Target, a bacterial MaoC family dehydratase: MNVKRINDFKIGDKEFFSKTISESDVYLYAGVTGDLAPHHVNADYAKGTRFQERIAHGLLIAGVMSSALTKLVAPGAVTLSHEVFFLAPVYFGDTVYAEVEVKEVDLEKRVLIIRTVVRNQNGVMVLDGSAVEKFPKAAREEKDAR

Starting design, an 85-residue minibinder: SREEVRRRVRELVAKDRPTADDVKELADFVRREFLDPDSTVRYDESGGTVTASITRPDDDALGYNAFINLDRRAGSSLFVYFSNF

Backbone model:
Amino acid sequence: MNVKRINDFKIGDKEFFSKTISESDVYLYAGVTGDLAPHHVNADYAKGTRFQERIAHGLLIAGVMSSALTKLVAPGAVTLSHEVFFLAPVYFGDTVYAEVEVKEVDLEKRVLIIRTVVRNQNGVMVLDGSAVEKFPKAAREEKDAR
Amino acid sequence: SREEVRRRVRELVAKDRPTADDVKELADFVRREFLDPDSTVRYDESGGTVTASITRPDDDALGYNAFINLDRRAGSSLFVYFSNF
């Protein structure tokens, strides 16, 4: 297991991950998180929405993106932030393609700025965002100051 | 624009000690730029976590719902997401 360090990266470094989103994936996510919104889990209800069918949770799709991010920066990085726009729905049976790309390297602050994008099988962007990943120096225990 | 939101998120997370006021400032910006003026804003601050939830007046309204979560417990981390569907 090779622990990654900030010096291992350059602008343009990329990683990828893809997955077909199944009904099982969505229901497992709903069960684990408790997010039972009816447009995810009630097909009859979903017919009456602008989606016309059940859709995957946006945060499930962000989780797929996180798999690409893990391939890029783990182990070694701690995520400081995610900023995420959910731009289009993902339907059961859709395949999503995540791509994460280093856009900036800040050696002084020991962070990467990474663009995080997910597209479906038709090339439609379903997620656009960014992540800030920090590569701390040798591990130190940080405690609540109070 | 999404780029301006991205810039502000980067600036906030780069602070040594981001505050609840930093979250409010970001939420105010997001509300002005992306949300229906009738959107509901709810803040919650407890346990070293500051949350802003901004909800459009109905599911068919234009613009975004937004969720901003600043966690200060073990070094700062920031989660921000927006949905327009």

The site centered on the target strand running from L80 to F86. The binder's fourth strand paired with it through backbone hydrogen bonds, its first helix lay across the neighboring sheet, and its tail reached the target's loops around F51 and P89. All structures and binding changes here were computational predictions, not measurements. Each variant was compared with its parent, the best design up to that point.

## N84M

The binder's N84, in the tail, only grazed target R50 and F86. Methionine was predicted to be neutral. It packed against target L87 and made a backbone hydrogen bond to R50, but these contacts brought no clear gain.

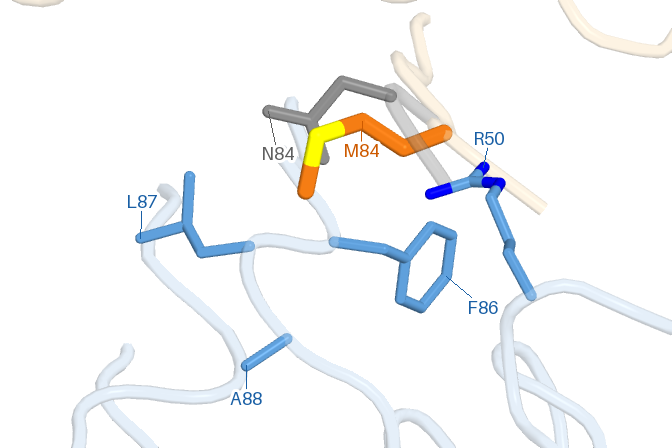
N84M beside target R50, F86 and L87, with the old side chain in gray, the new one in orange and the target in blue. In every panel, a dashed line is a polar contact in that particular model; the text counts only contacts that most of the models share.

## F82Y

The binder's F82 paired with the backbone of target V84 and F86 and rested on target F85. Tyrosine was predicted to weaken binding. Its hydroxyl reached target E83, but binder V5 lost contact with target F85, so the extra group may have crowded the neighboring helix.

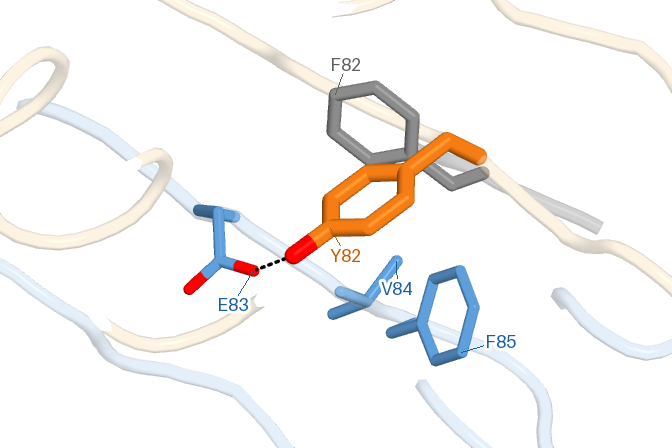
F82Y with target E83, V84 and F85.

## A14D+D36S

On the binder, A14 brushed target K109, and D36 had no steady partner. By the model, the variant was about as likely to bind as its parent. D14 packed against K109 without forming a salt bridge, and S36 stayed clear, suggesting both positions were peripheral.

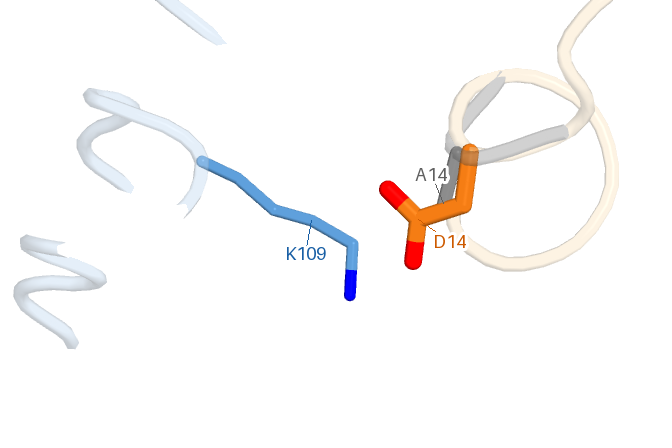
A14D next to target K109.

## R6H

The binder's R6 formed salt bridges with target E83 and D128 and packed on G129 and S130, despite a nearby positive charge from R115. This variant was expected to be a weaker binder. Histidine still touched E83 and S130 but lost the salt bridges, probably because it is shorter and mostly uncharged.

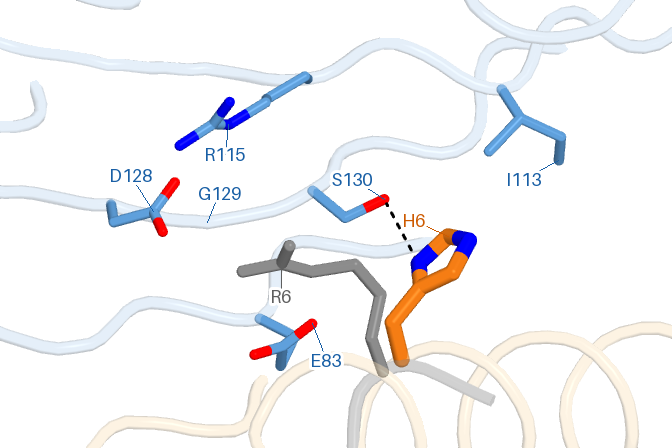
R6H among target E83, R115, D128, G129 and S130.

## F79D

In the binder's pairing strand, F79 lay against target L59 and H82. Aspartate was predicted to strengthen binding, and the variant became the parent. D79 hydrogen-bonded to the backbone of H82, while binder L78 gained a backbone hydrogen bond to target S81. A short polar side chain may have suited the strand edge better than a ring.

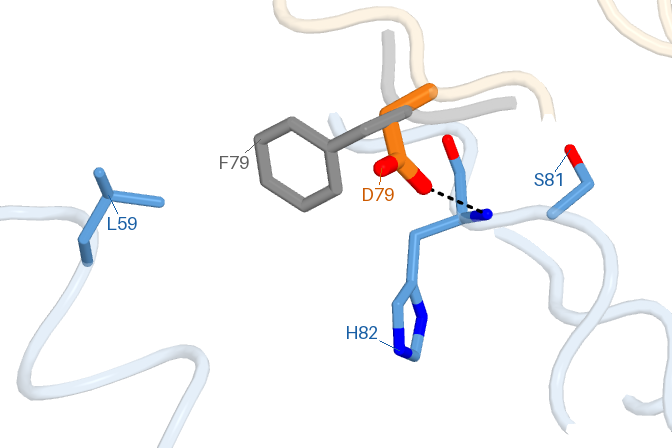
F79D near target L59, S81 and H82.

## L78F+D79L

The binder's L78 made backbone hydrogen bonds with target L80, S81 and H82, and D79 bonded to the H82 backbone. Together the changes were predicted to be deleterious. F78 packed on S81, while L79 made little contact. Losing the aspartate's hydrogen bond was a plausible cause, though the phenylalanine could also have contributed.

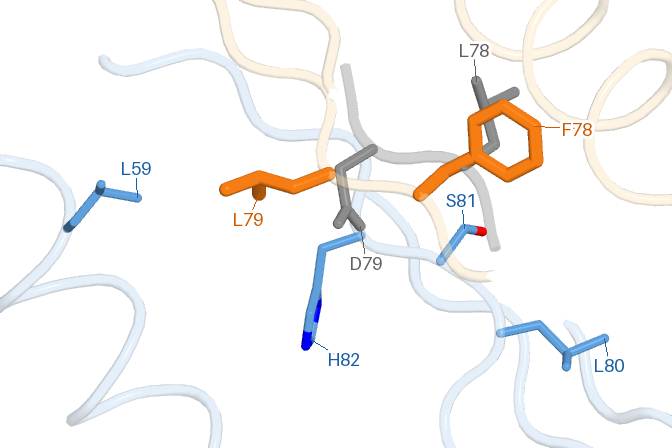
L78F+D79L with target L59, L80, S81 and H82.

## V80D+F85I

The binder's V80 paired with the backbone of target H82 and V84, and its F85 nestled among target F51, I55, F86, A88 and P89. The variant was far less likely to bind, by the model, which could not place it confidently. A new acid near target E83 was one suspect, but the two changes could not be separated here.

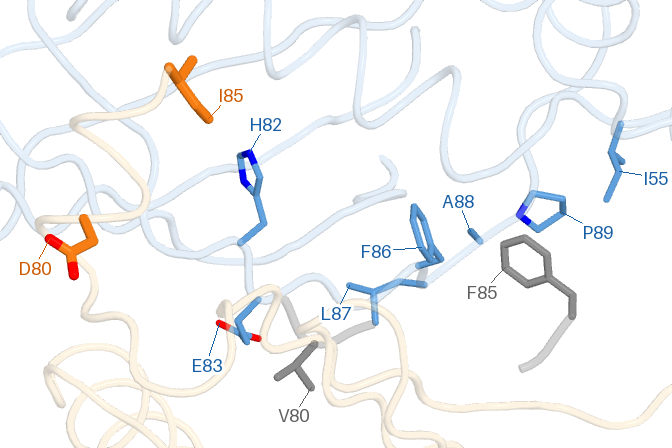
V80D+F85I laid onto the parent's pose, near target I55, H82, E83, F86 and P89.

## Y81F

The binder's Y81 packed on target L59, V84 and F86. Removing its hydroxyl was predicted to be tolerated, and the parent stayed. Phenylalanine kept the same partners, suggesting that the ring did the work on this hydrophobic patch.

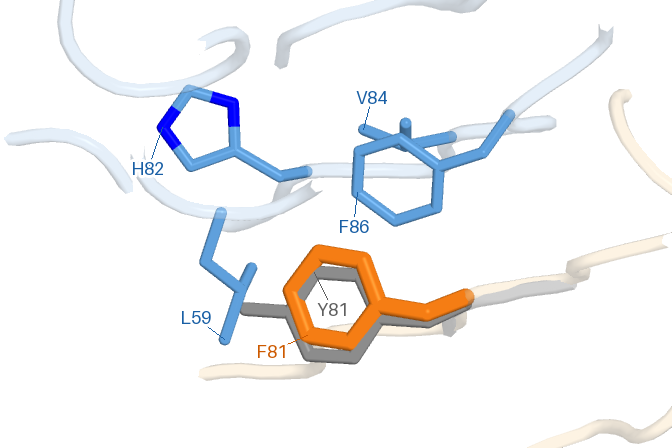
Y81F against target L59, V84 and F86.

## F82I

The binder's F82 still leaned on target F85 while pairing with V84 and F86. With isoleucine, the design was expected to be a stronger binder, and it became the parent. Those contacts survived, and binder N84 gained backbone pairing with target F86. Isoleucine favors strands and is smaller than phenylalanine or tyrosine, which may have helped the pairing extend.

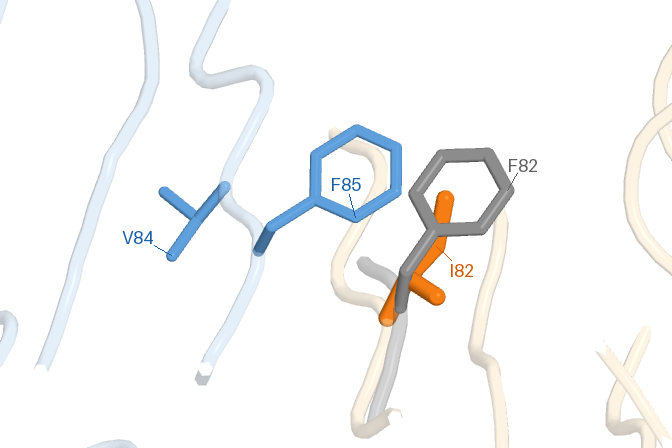
F82I beside target V84 and F85.

## N84L+F85I

The binder's N84 now paired with target F86, while its F85 bonded through the backbone to target R50 and packed on F51 and F86 through P89. The pair was predicted to be beneficial and was carried forward. L84 added packing on target F85, and I85 kept its predecessor's partners. Neither change could take sole credit, but the result made V80D the likelier problem in V80D+F85I.

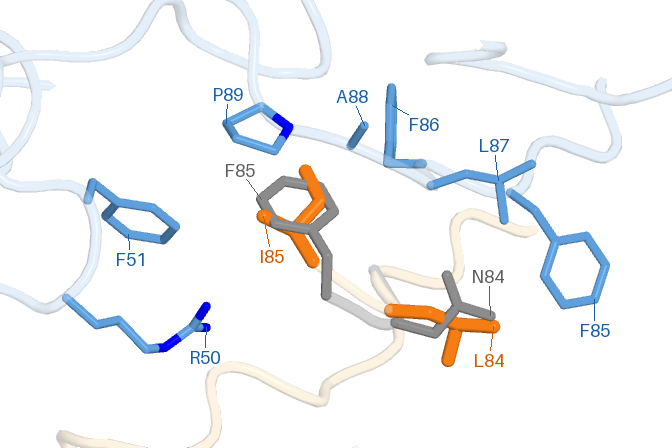
N84L+F85I with target R50, F51, F85, F86 and P89.

## L78F+Y81S

The binder's L78 held the backbone of target L80, S81 and H82, and Y81 covered target L59, V84 and F86. The model rated this variant less likely to bind. F78 lost its pairing with H82, and binder S81 reached only F86. Either weaker pairing or the uncovered hydrophobic patch could have been responsible.

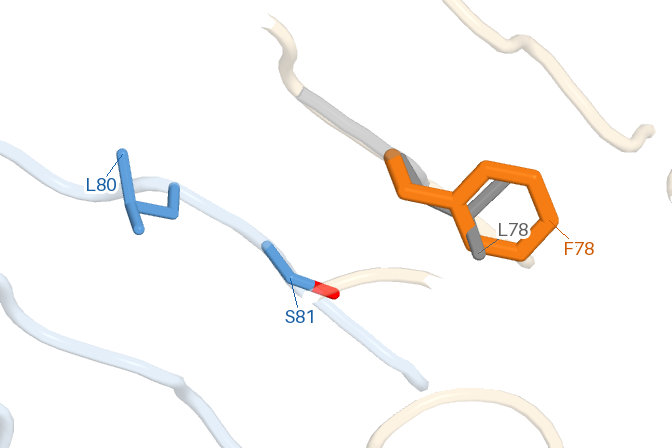
L78F next to target L80 and S81.

## V13I

In the binder's first helix, V13 touched target L80 and V132. Isoleucine was predicted to be neutral. It kept L80 but lost V132, so the added carbon apparently found no useful space to fill.

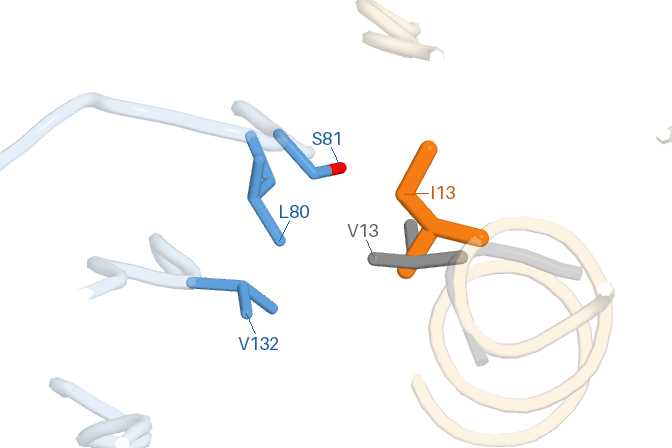
V13I near target L80, S81 and V132.

## R10A+V80L

The binder's R10 formed a salt bridge with target E104 and packed on I113, while V80 paired with target H82 and V84. Predicted binding hardly changed. A10 lost the salt bridge, L80 added packing on target E83, and binder L78 lost its pairing with H82. The bridge seemed dispensable, unless the leucine compensated.

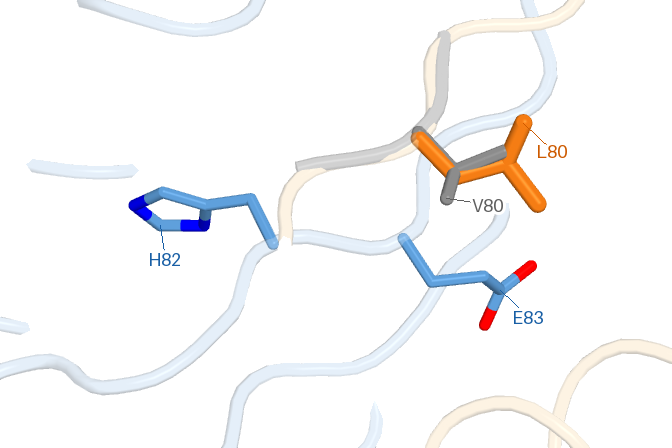
V80L with target H82 and E83.

## V80I

The binder's V80 met target H82 and V84 through its backbone. Isoleucine was predicted to be tolerated, without improving on the parent. It kept the pairing and touched target E83, suggesting room for a slightly larger hydrophobic side chain.

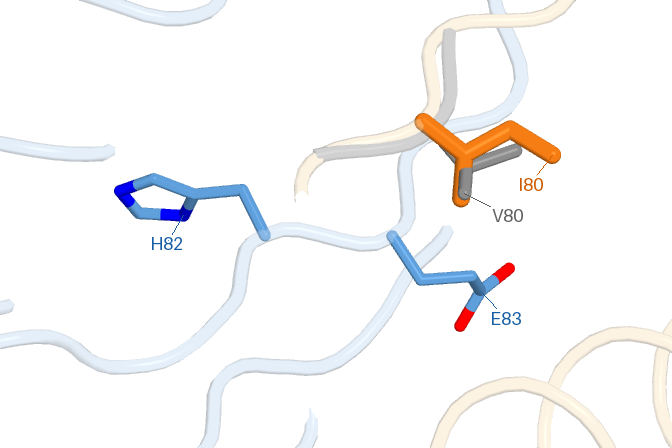
V80I with target H82 and E83.

## L84Y

The binder's L84 packed on target F85 and paired with F86. Tyrosine was predicted to be damaging. It reached target L87, but binder I85 lost its own contact there, so the bulky ring may have displaced its neighbor.

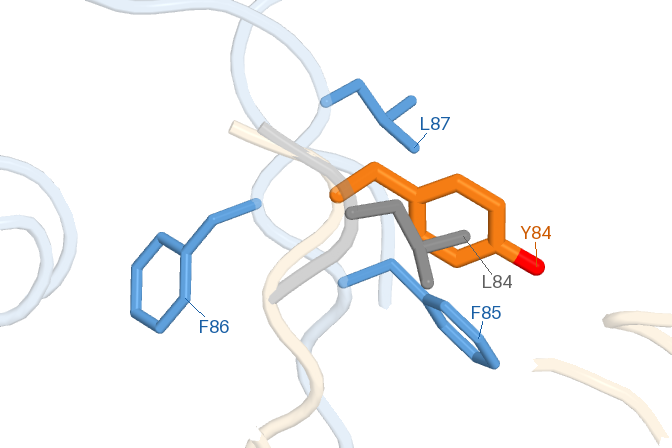
L84Y beside target F85, F86 and L87.

## F34V+Y81W

The binder's F34, in its second helix, touched target F85, and Y81 sat on target L59, V84 and F86. The variant was expected to bind about as well as the parent. W81 spread onto target A62 and H82, while V34 nearly lost contact. A gain and a loss may have canceled, or both may have mattered little.

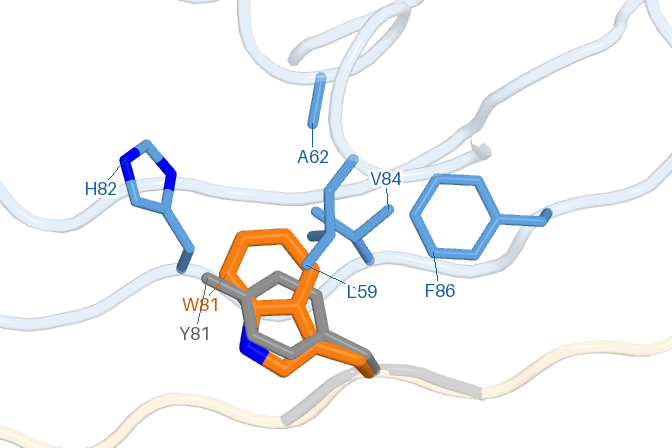
Y81W among target L59, A62, H82, V84 and F86.

## R10F

The binder's R10 bridged to target E104 and lay on I113. Phenylalanine left predicted binding essentially unchanged. It traded the salt bridge for packing across target I113, S130 and V132, further evidence that this position did not need a charge.

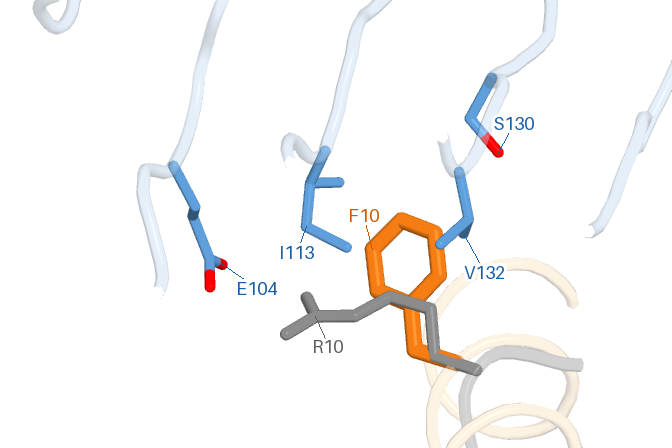
R10F with target E104, I113, S130 and V132.

## V80E

The binder's V80 sat mid-strand, paired with target H82 and V84. Glutamate was predicted to weaken binding severely, leaving no reliable placement and no contacts to interpret. Since leucine and isoleucine had been tolerated and had touched target E83, charge repulsion or burial of the acid was a likely reason, as with V80D.

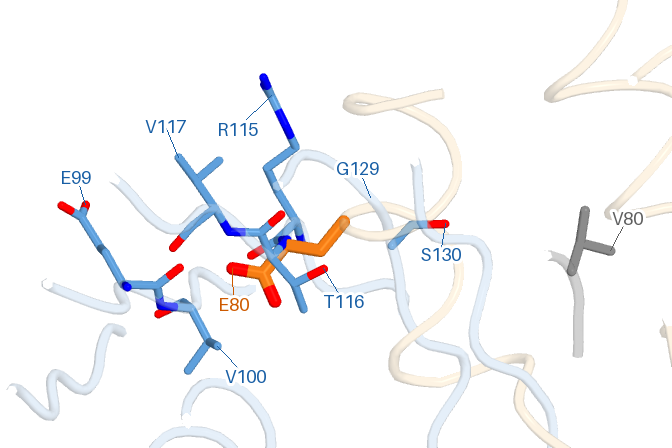
V80E laid onto the parent's pose, with target residues including R115, G129 and S130.

## What this target wants

The best design carried F79D+F82I+N84L+F85I. It had a confidently modelled interface and was expected to be a much stronger binder than the starting design.

Final sequence: SREEVRRRVRELVAKDRPTADDVKELADFVRREFLDPDSTVRYDESGGTVTASITRPDDDALGYNAFINLDRRAGSSLDVYISLI

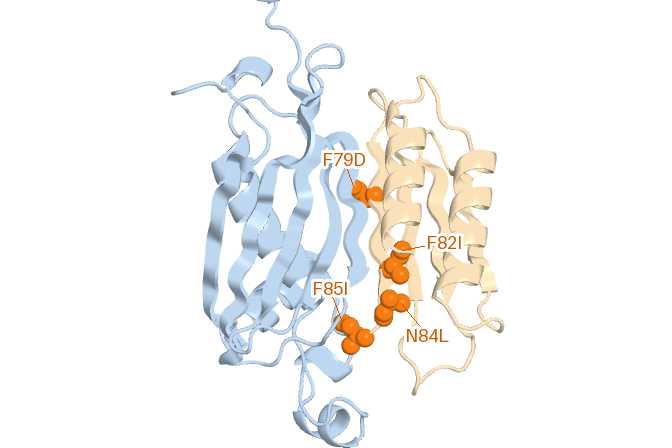
The final complex, with the target in pale blue, the binder in pale orange and the changed side chains as orange spheres.

The predictions favored backbone pairing from binder positions 78 to 84 along target L80 to F86. On that binder strand, they preferred aspartate at 79 to reach the target backbone, an aliphatic side chain at 80, an aromatic at 81 over target L59, V84 and F86, and isoleucine at 82 against target F85. In the tail, leucine at 84 and isoleucine at 85 were favored as a pair. In the first helix, arginine at 6 suited target E83 and D128, while positions 10, 13 and 14 were more forgiving.

The clearest thing to avoid was an acid at binder position 80. The predictions also disfavored tyrosine at 82 or 84 and histidine at 6. L78F, D79L and Y81S deserved caution, though they were only tested in combinations.